# Tuning a nanobody against a DUF2969 protein

The starting design is a nanobody that rests its CDR2 and CDR3 loops against a DUF2969 domain-containing protein from Lactobacillaceae. All structures and changes in binding described here are computed, not measured.

Target sequence: MRKKNQNFDVDLVEGDKQIQVLVDKKPVGHIEQADRGFVGYFGQQAVINQAKNQDEALQAILASFNLYQ

Starting nanobody: EVQLLESGGGEVQPGGSLRLSCAASGFTISSYAMSWYRQAPGKQREWVSTILRSGNTLYAESVKGRFTISRDNAKNTLYLQMSSLRAEDTAVYYCATNLGKLIRLSYNGQDYWGQGTLVTVKP

The two are predicted to dock like this:
């Protein structure tokens, strides 16, 4: 018998100044542009301060989410 | 009427390259996030890449560094340039959108889908 793996659904909401990140429809963080790159927040904690692009910030947020599962 | 039509699929050797196209009609692609998904035989459809309204790009970890999403706003066409192809990239590739600010990185919840184009990477 095959076991089903659980996957988490990730959604983004692209706003004018930030991208909100949701996992399974719940807000988990956001990405915003700052003077020296992008800042990724998991909850209210910055988990990356100088991401080169929004993708790097997103991956840092998701890595943080996975650690707290 | 909103339509998405993929093309460019085919057979390729491992390490090869293909460029997929998604011709959009009924809306302006630069006004919304646009995504690529793929579905391998017997597997669940999975997110591959998204280009945001801003032009910024996002990629699944499995394709990062090998695939490039882009768009040509004058042609209203989305592209996926695939390189360094592997057997695990064999799938039907779909473009999709919600025509909104919501960007789904999982397969459930996209409102508009193309019919797909098959990419086969030979063993």
């Amino acid at each position: 018998m095959r076991k089903k793996n659980q996957n988490f659904d990730v959604d983004l909401v692209e706003g004018d100044k930030q991208i909100q990140v949701l996992v399974d429809k719940k807000p988990v963080g956001h990405i915003e542009q700052a003077d020296r790159g992008f800042v990724g927040y998991f909850g209210q904690q910055a988990v990356i301060n100088q991401a080169k692009n929004q993708d790097e910030a997103l991956q840092a947020i998701l890595a943080s989410f996975n650690l707290y599962q | 009427e909103v339509q998405l039509l993929e093309s460019g699929g085919g057979e390729v050797q491992p390490g090869g390259s293909l460029r997929l196209s998604c011709a959009a009609s009924g809306f302006t692609i630069s006004s919304y996030a646009m995504s690529w998904y793929r579905q391998a035989p017997g597997k669940q459809r999975e997110w591959v890449s998204t280009i945001l309204r801003s032009g910024n790009t996002l990629y699944a970890e499995s394709v990062k560094g090998r695939f490039t999403i882009s768009r040509d706003n004058a042609k209203n066409t989305l592209y996926l340039q695939m390189s360094s192809l592997r057997a695990e990239d064999t799938a039907v590739y779909y473009c999709a959108t919600n025509l909104g600010k919501l960007i789904r990185l999982s397969y459930n919840g996209q409102d508009y889908w193309g019919q797909g184009t098959l990419v086969t990477v030979k063993p």

Residues are numbered sequentially along each chain, not by an antibody scheme.

CDR3 runs alongside a target strand, with binder K101, I103 and L105 forming backbone hydrogen bonds to target E14, L12 and V10, respectively. Between them, L102 and R104 lie against target D11, R104 making a salt bridge, while S106 meets target D9. In CDR2, L52, R53 and S54 gather around target E14. A target helix completes the site: its Q54 meets binder N56, its D55 and L58 touch the binder's own L58, and its D55 also pairs with framework K64.

## Trial 1: Y59A/K101I

Y59A/K101I is predicted to be neutral. In CDR2, Y59 only grazes target D55, whereas A59 hydrogen-bonds to it through the backbone. In CDR3, I101 keeps the backbone bond to target E14 and adds contact with V13. These additions bring no net gain, and the starting design stays.

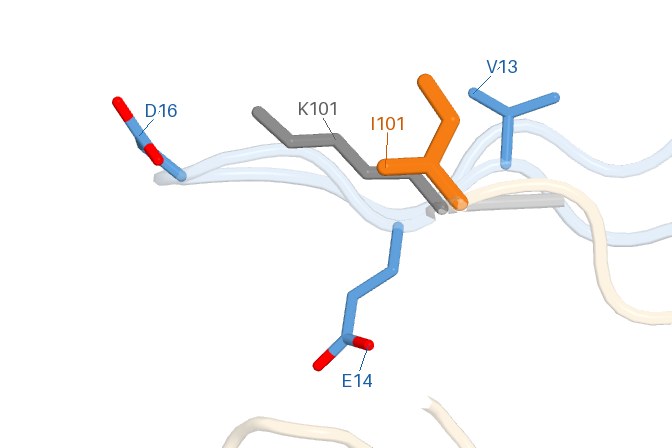
K101I near target V13, E14 and D16, with the old side chain gray, the new one orange and target residues blue. Throughout, dashed lines are the polar contacts of just the one model drawn; some don't hold up in repeat predictions, and the text doesn't count them.

## Trial 2: S106H

S106H, in CDR3, ranks about the same and is not kept. Serine touches and hydrogen-bonds to target D9; histidine still touches D9 but bonds to D11. Binder R104 also ceases to sit near the like-charged target K25. Trading one polar partner for another may be roughly an even exchange.

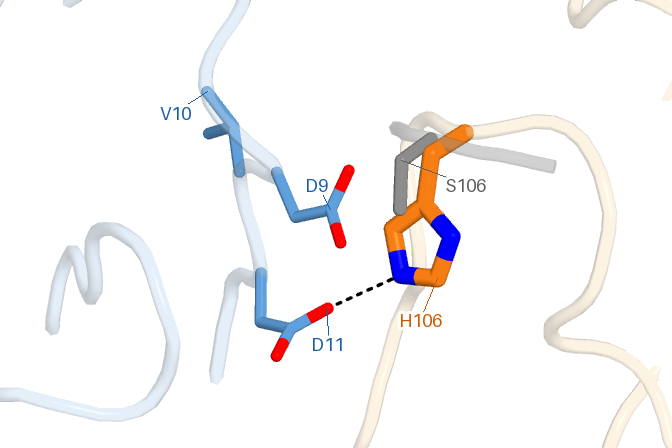
S106H beside target D9, V10 and D11.

## Trial 3: I103W

I103W is expected to reduce affinity. Isoleucine, midway along the paired stretch of CDR3, both bonds to the backbone of target L12 and nestles against that residue. The variant cannot be placed reliably, so its contacts are unknown, but the indole ring may be too bulky here.

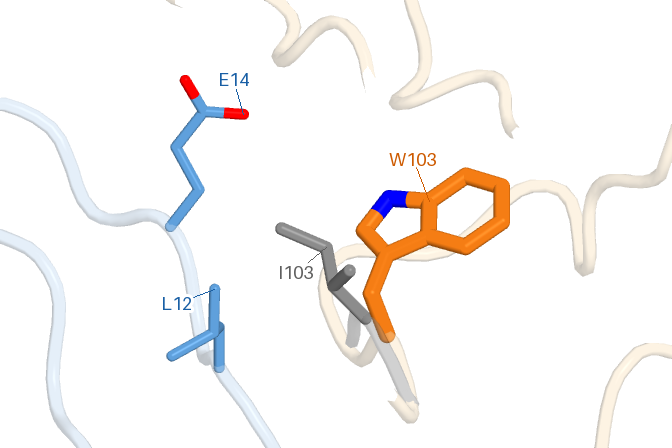
I103W with target L12 and E14.

## Trial 4: R104K/L105V

The predicted effect of R104K/L105V is negative. Binder R104 forms a salt bridge with target D11, and L105 covers target V10 and L12. The swaps preserve charge and hydrophobicity but shorten both side chains. Reach may matter, although no dependable structure emerges and neither swap can be blamed alone.

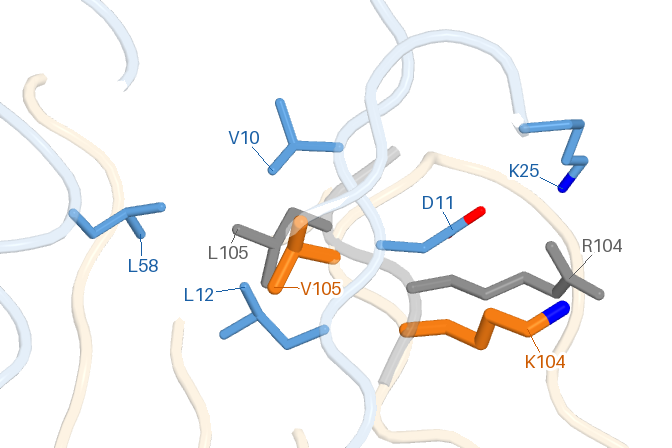
R104K/L105V among target V10, D11, L12, K25 and L58.

## Trial 5: K101N/R104E

K101N/R104E ranks worse. Asparagine could in principle keep K101's backbone bond to target E14, while glutamate puts a negative charge where arginine pairs with target D11. Repulsion is plausible, but the variant's arrangement is uncertain and the swaps are not separated.

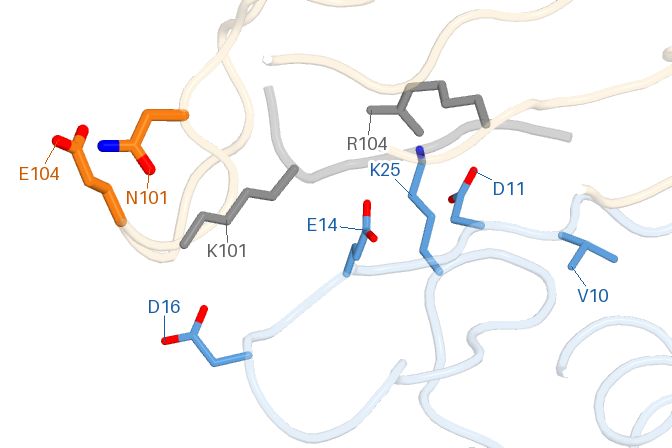
K101N/R104E laid onto the earlier design's pose, near target D11, E14, D16 and K25.

## Trial 6: I103F

I103F is predicted to be deleterious. Phenylalanine is hydrophobic, like the isoleucine that lies against target L12, yet the complex has no well-defined geometry. Together with tryptophan, it suggests that this position has little room for an aromatic ring.

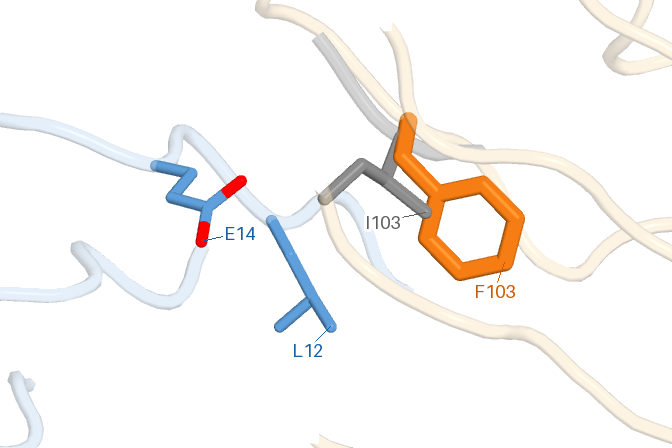
I103F next to target L12 and E14.

## Trial 7: R104M

R104M ranks worse, with no trustworthy placement. Methionine keeps a long side chain and removes the positive charge near target K25, but cannot form a salt bridge with D11. That bridge probably outweighs any repulsion from K25.

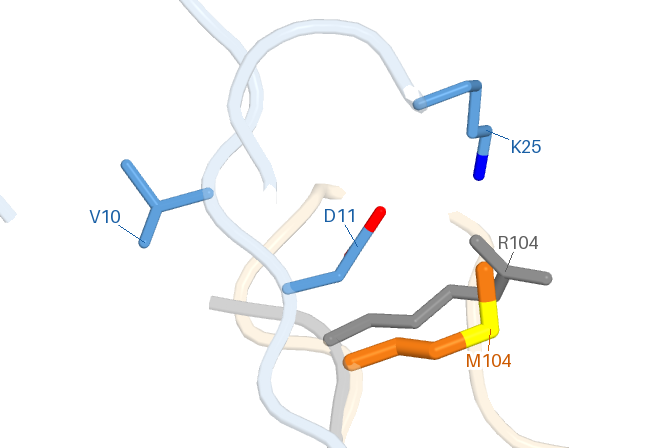
R104M with target V10, D11 and K25.

## Trial 8: L105R

For L105R, the predicted effect is negative. Leucine pairs with the backbone of target V10 and lies on the hydrophobic V10 and L12. Where arginine would settle is unclear, but a charged group, costly to strip of water, probably suits this patch poorly.

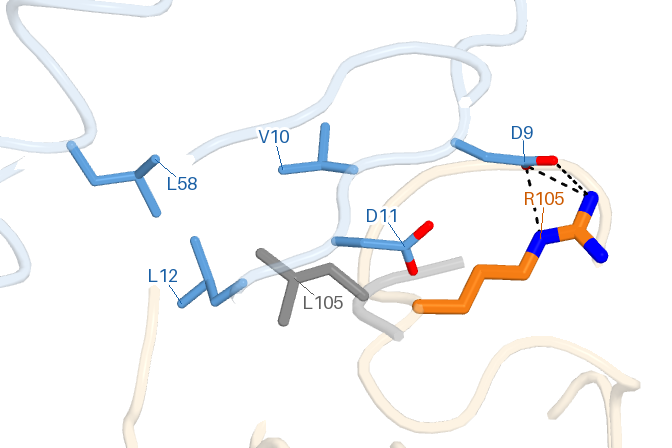
L105R among target D9, V10, D11, L12 and L58.

## Trial 9: L58Y

L58Y, in the binder's CDR2, is expected to enhance affinity greatly. Leucine touches target D55 and L58. Tyrosine keeps both, extends to target L12 and Q54, and hydrogen-bonds to Q54. Its ring seems to fill the space between strand and helix while offering a polar group.

Nearby, binder S54 gains a hydrogen bond to target E14, and Y59 a backbone bond to target D55. Binder N56 loses its bond to Q54, while R53 loses its close packing with E14 and K101 its backbone bond to E14. A favorable swap can thus cost some contacts. This becomes the best design so far.

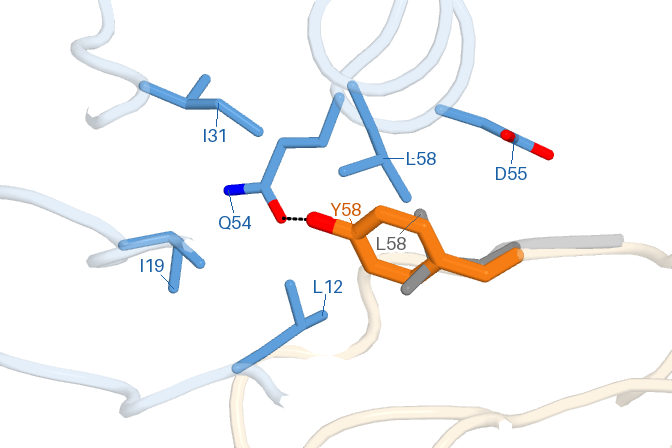
Binder L58Y amid target L12, I19, I31, Q54, D55 and L58.

## Trial 10: S106H

S106H, now on the design carrying Y58, ranks far worse. Serine rests against target D9, and the histidine variant has no reliable arrangement. The contacts do not explain the contrast with trial 2, but it shows that a swap's predicted effect can depend on its background.

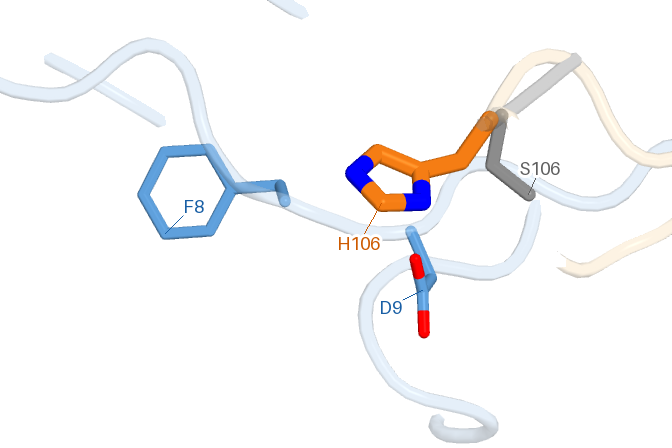
S106H near target F8 and D9.

## Trial 11: L102N

L102N is predicted to be strongly deleterious. This CDR3 leucine leans on target D11, and a polar replacement might seem a natural partner for aspartate. Yet the variant cannot be positioned with confidence. Leucine may shield the paired backbones from water or favor an extended loop shape.

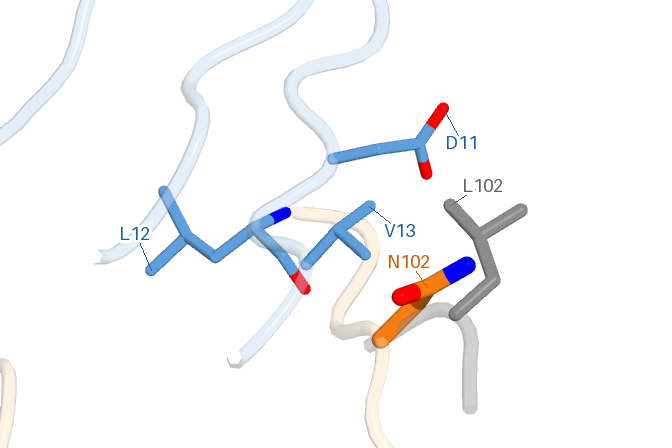
L102N alongside target D11, L12 and V13.

## Trial 12: Y58L/L102S

Y58L/L102S is expected to reduce affinity sharply, and the resulting geometry is uncertain. It removes both the tyrosine that reaches target L12 and Q54 and the leucine against target D11. Reversing trial 9 probably contributes, and serine's share cannot be isolated.

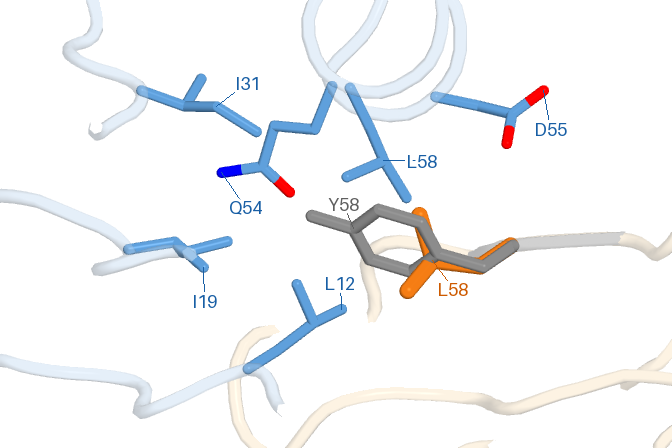
Binder Y58L with target L12, I19, I31, Q54, D55 and L58.

## Trial 13: K101P/I103V

The predicted effect of K101P/I103V is positive. K101 only brushes target L12, V13 and E14, whereas P101 restores the backbone bond to E14. The smaller V103 keeps both the backbone bond and the packing with target L12, and binder R53 gains a salt bridge to target D16. Proline may stiffen CDR3, and valine suits strands, but neither can be credited alone. Both join Y58 in the best design so far.

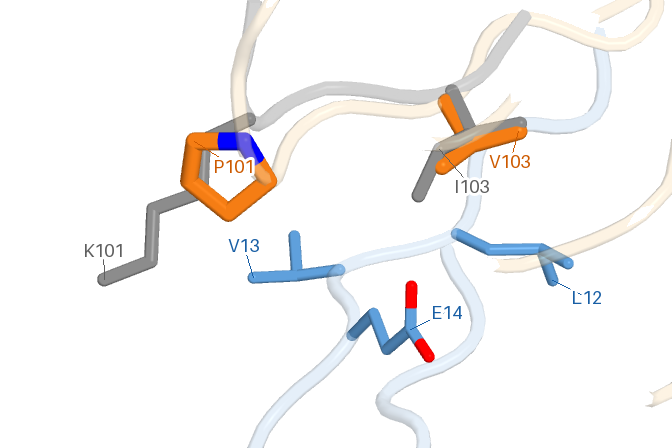
K101P/I103V along target L12, V13 and E14.

## Trial 14: R104K

R104K alone ranks far worse. Arginine lies against target D11 and forms a salt bridge with it; lysine does neither and sits near the positive target K25. Binder R53 also loses its bridge to target D16, and P101 its bond to target E14. Positive charge seems insufficient without arginine's reach and broad guanidinium group.

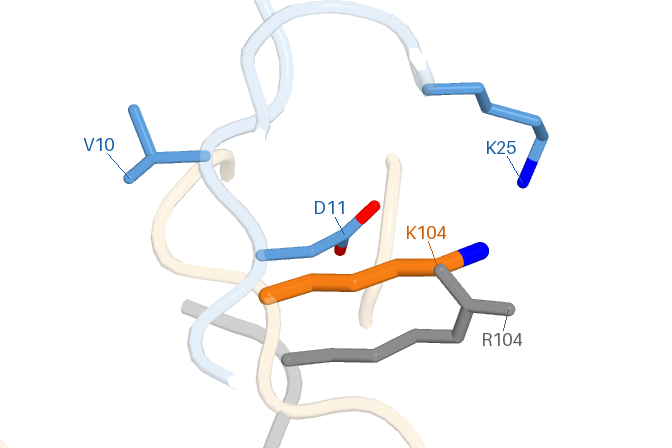
R104K near target V10, D11 and K25.

## Trial 15: R53H

R53H, in CDR2, is predicted to be deleterious. Histidine keeps the backbone bond to target E14 and presses against that residue, but gives up the salt bridge to D16. Binder S106 gains hydrogen bonds to the backbone of target F8 and V10, which apparently do not compensate.

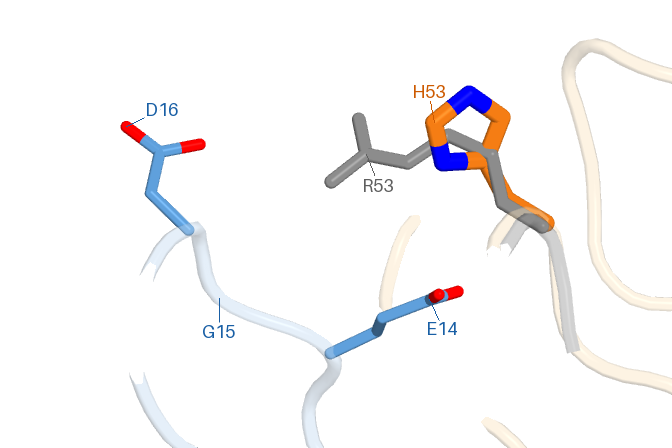
R53H beside target E14, G15 and D16.

## Trial 16: S106V

S106V has a strongly negative predicted effect. Serine sits against target D9, and no clear arrangement emerges with valine. Given histidine's result in trial 10, a small polar residue may fit best here, at least in designs carrying Y58.

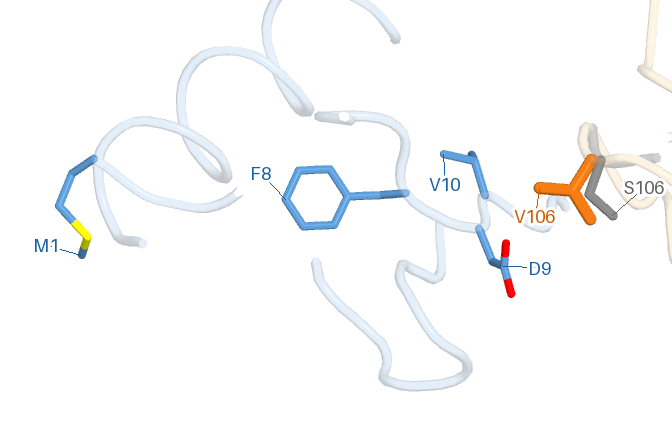
S106V with target M1, F8, D9 and V10.

## Trial 17: V103M

With V103M, the design ranks far worse and its placement is unresolved. Valine, like isoleucine before it, fits against target L12 and branches close to the backbone. Methionine, phenylalanine and tryptophan all reach farther and lack that branch, suggesting a preference for compact, beta-branched shapes.

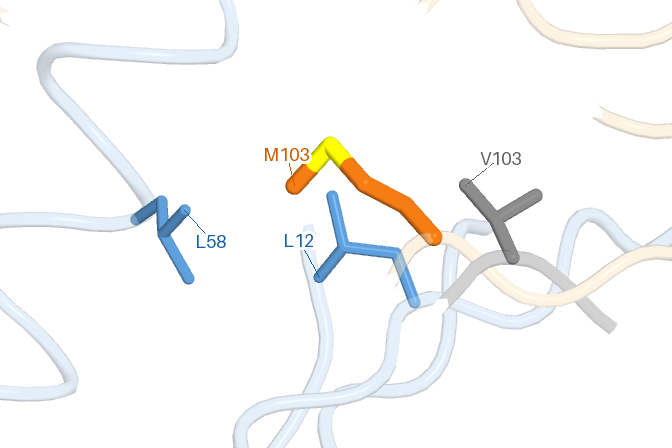
V103M near target L12 and L58.

## Trial 18: Y107P

Y107P is predicted to be beneficial. Tyrosine makes no lasting contact with the target, and proline only skims target D9, so contacts do not explain the gain. Proline may steady CDR3 just beyond its paired stretch. The swap is carried into the best design so far.

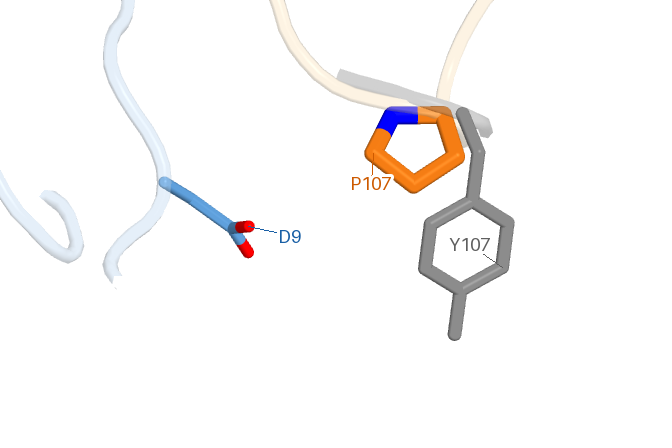
Y107P beside target D9.

## Trial 19: L52V

L52V is expected to reduce affinity greatly. Valine touches target E14 as leucine does, but binder R53 and S54 lose their backbone bonds to E14, and R53 its bridge to target D16. New hydrogen bonds from binder N56 to E14 and from S106 to target D9 do not make up for this. Leucine probably helps shape CDR2 around E14.

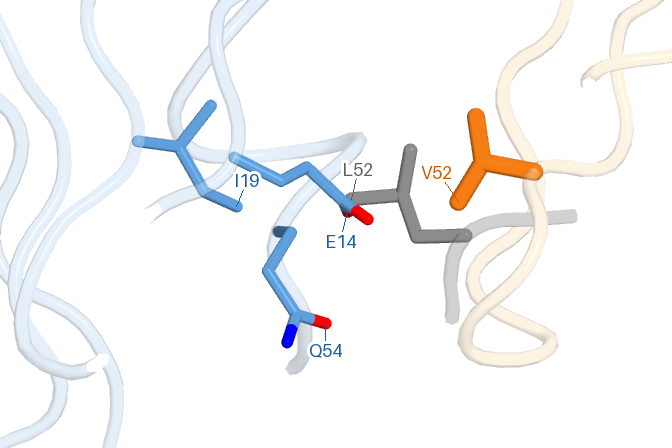
L52V with target E14, I19 and Q54.

## The resulting design: L58Y/K101P/I103V/Y107P

The best design overall carries L58Y/K101P/I103V/Y107P. It ranks far better than the start, and its interface is predicted with confidence.

Final nanobody: EVQLLESGGGEVQPGGSLRLSCAASGFTISSYAMSWYRQAPGKQREWVSTILRSGNTYYAESVKGRFTISRDNAKNTLYLQMSSLRAEDTAVYYCATNLGPLVRLSPNGQDYWGQGTLVTVKP

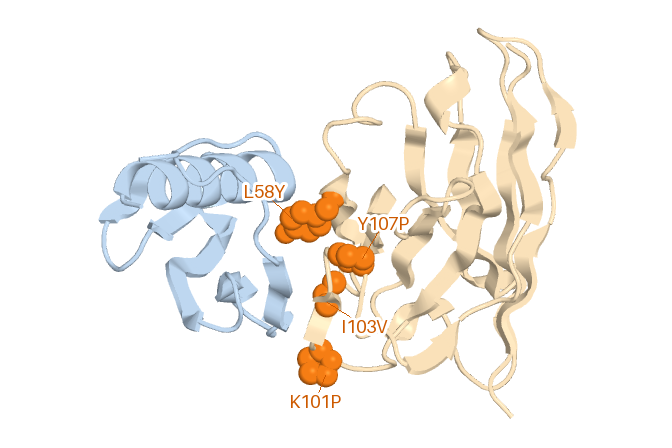
The whole final complex, with the target pale blue, the binder pale orange and the side chains that differ from the start as orange spheres.

## What this target wants from a binder

The predictions favor a CDR3 that pairs backbone to backbone with the target strand from V10 to E14. Along it, they favor leucine at binder 102 and arginine at 104 against target D11, valine or isoleucine at 103 against target L12, and leucine at 105 over target V10 and L12. Serine suits 106. Prolines flank this stretch, with 107 supported on its own and 101 only together with V103.

In CDR2, the largest predicted gain comes from tyrosine at 58, spanning the target's strand and helix. Binder L52, R53 and S54 hold target E14, with R53 also reaching D16, while framework K64 retains its salt bridge to target D55.

The predictions argue against aromatic or long side chains at binder 103, arginine at 105, asparagine at 102, larger residues at 106 once Y58 is present, and giving up the arginine at 53 or 104. Even conservative swaps call for caution, since R104K and L52V each carry a large predicted cost.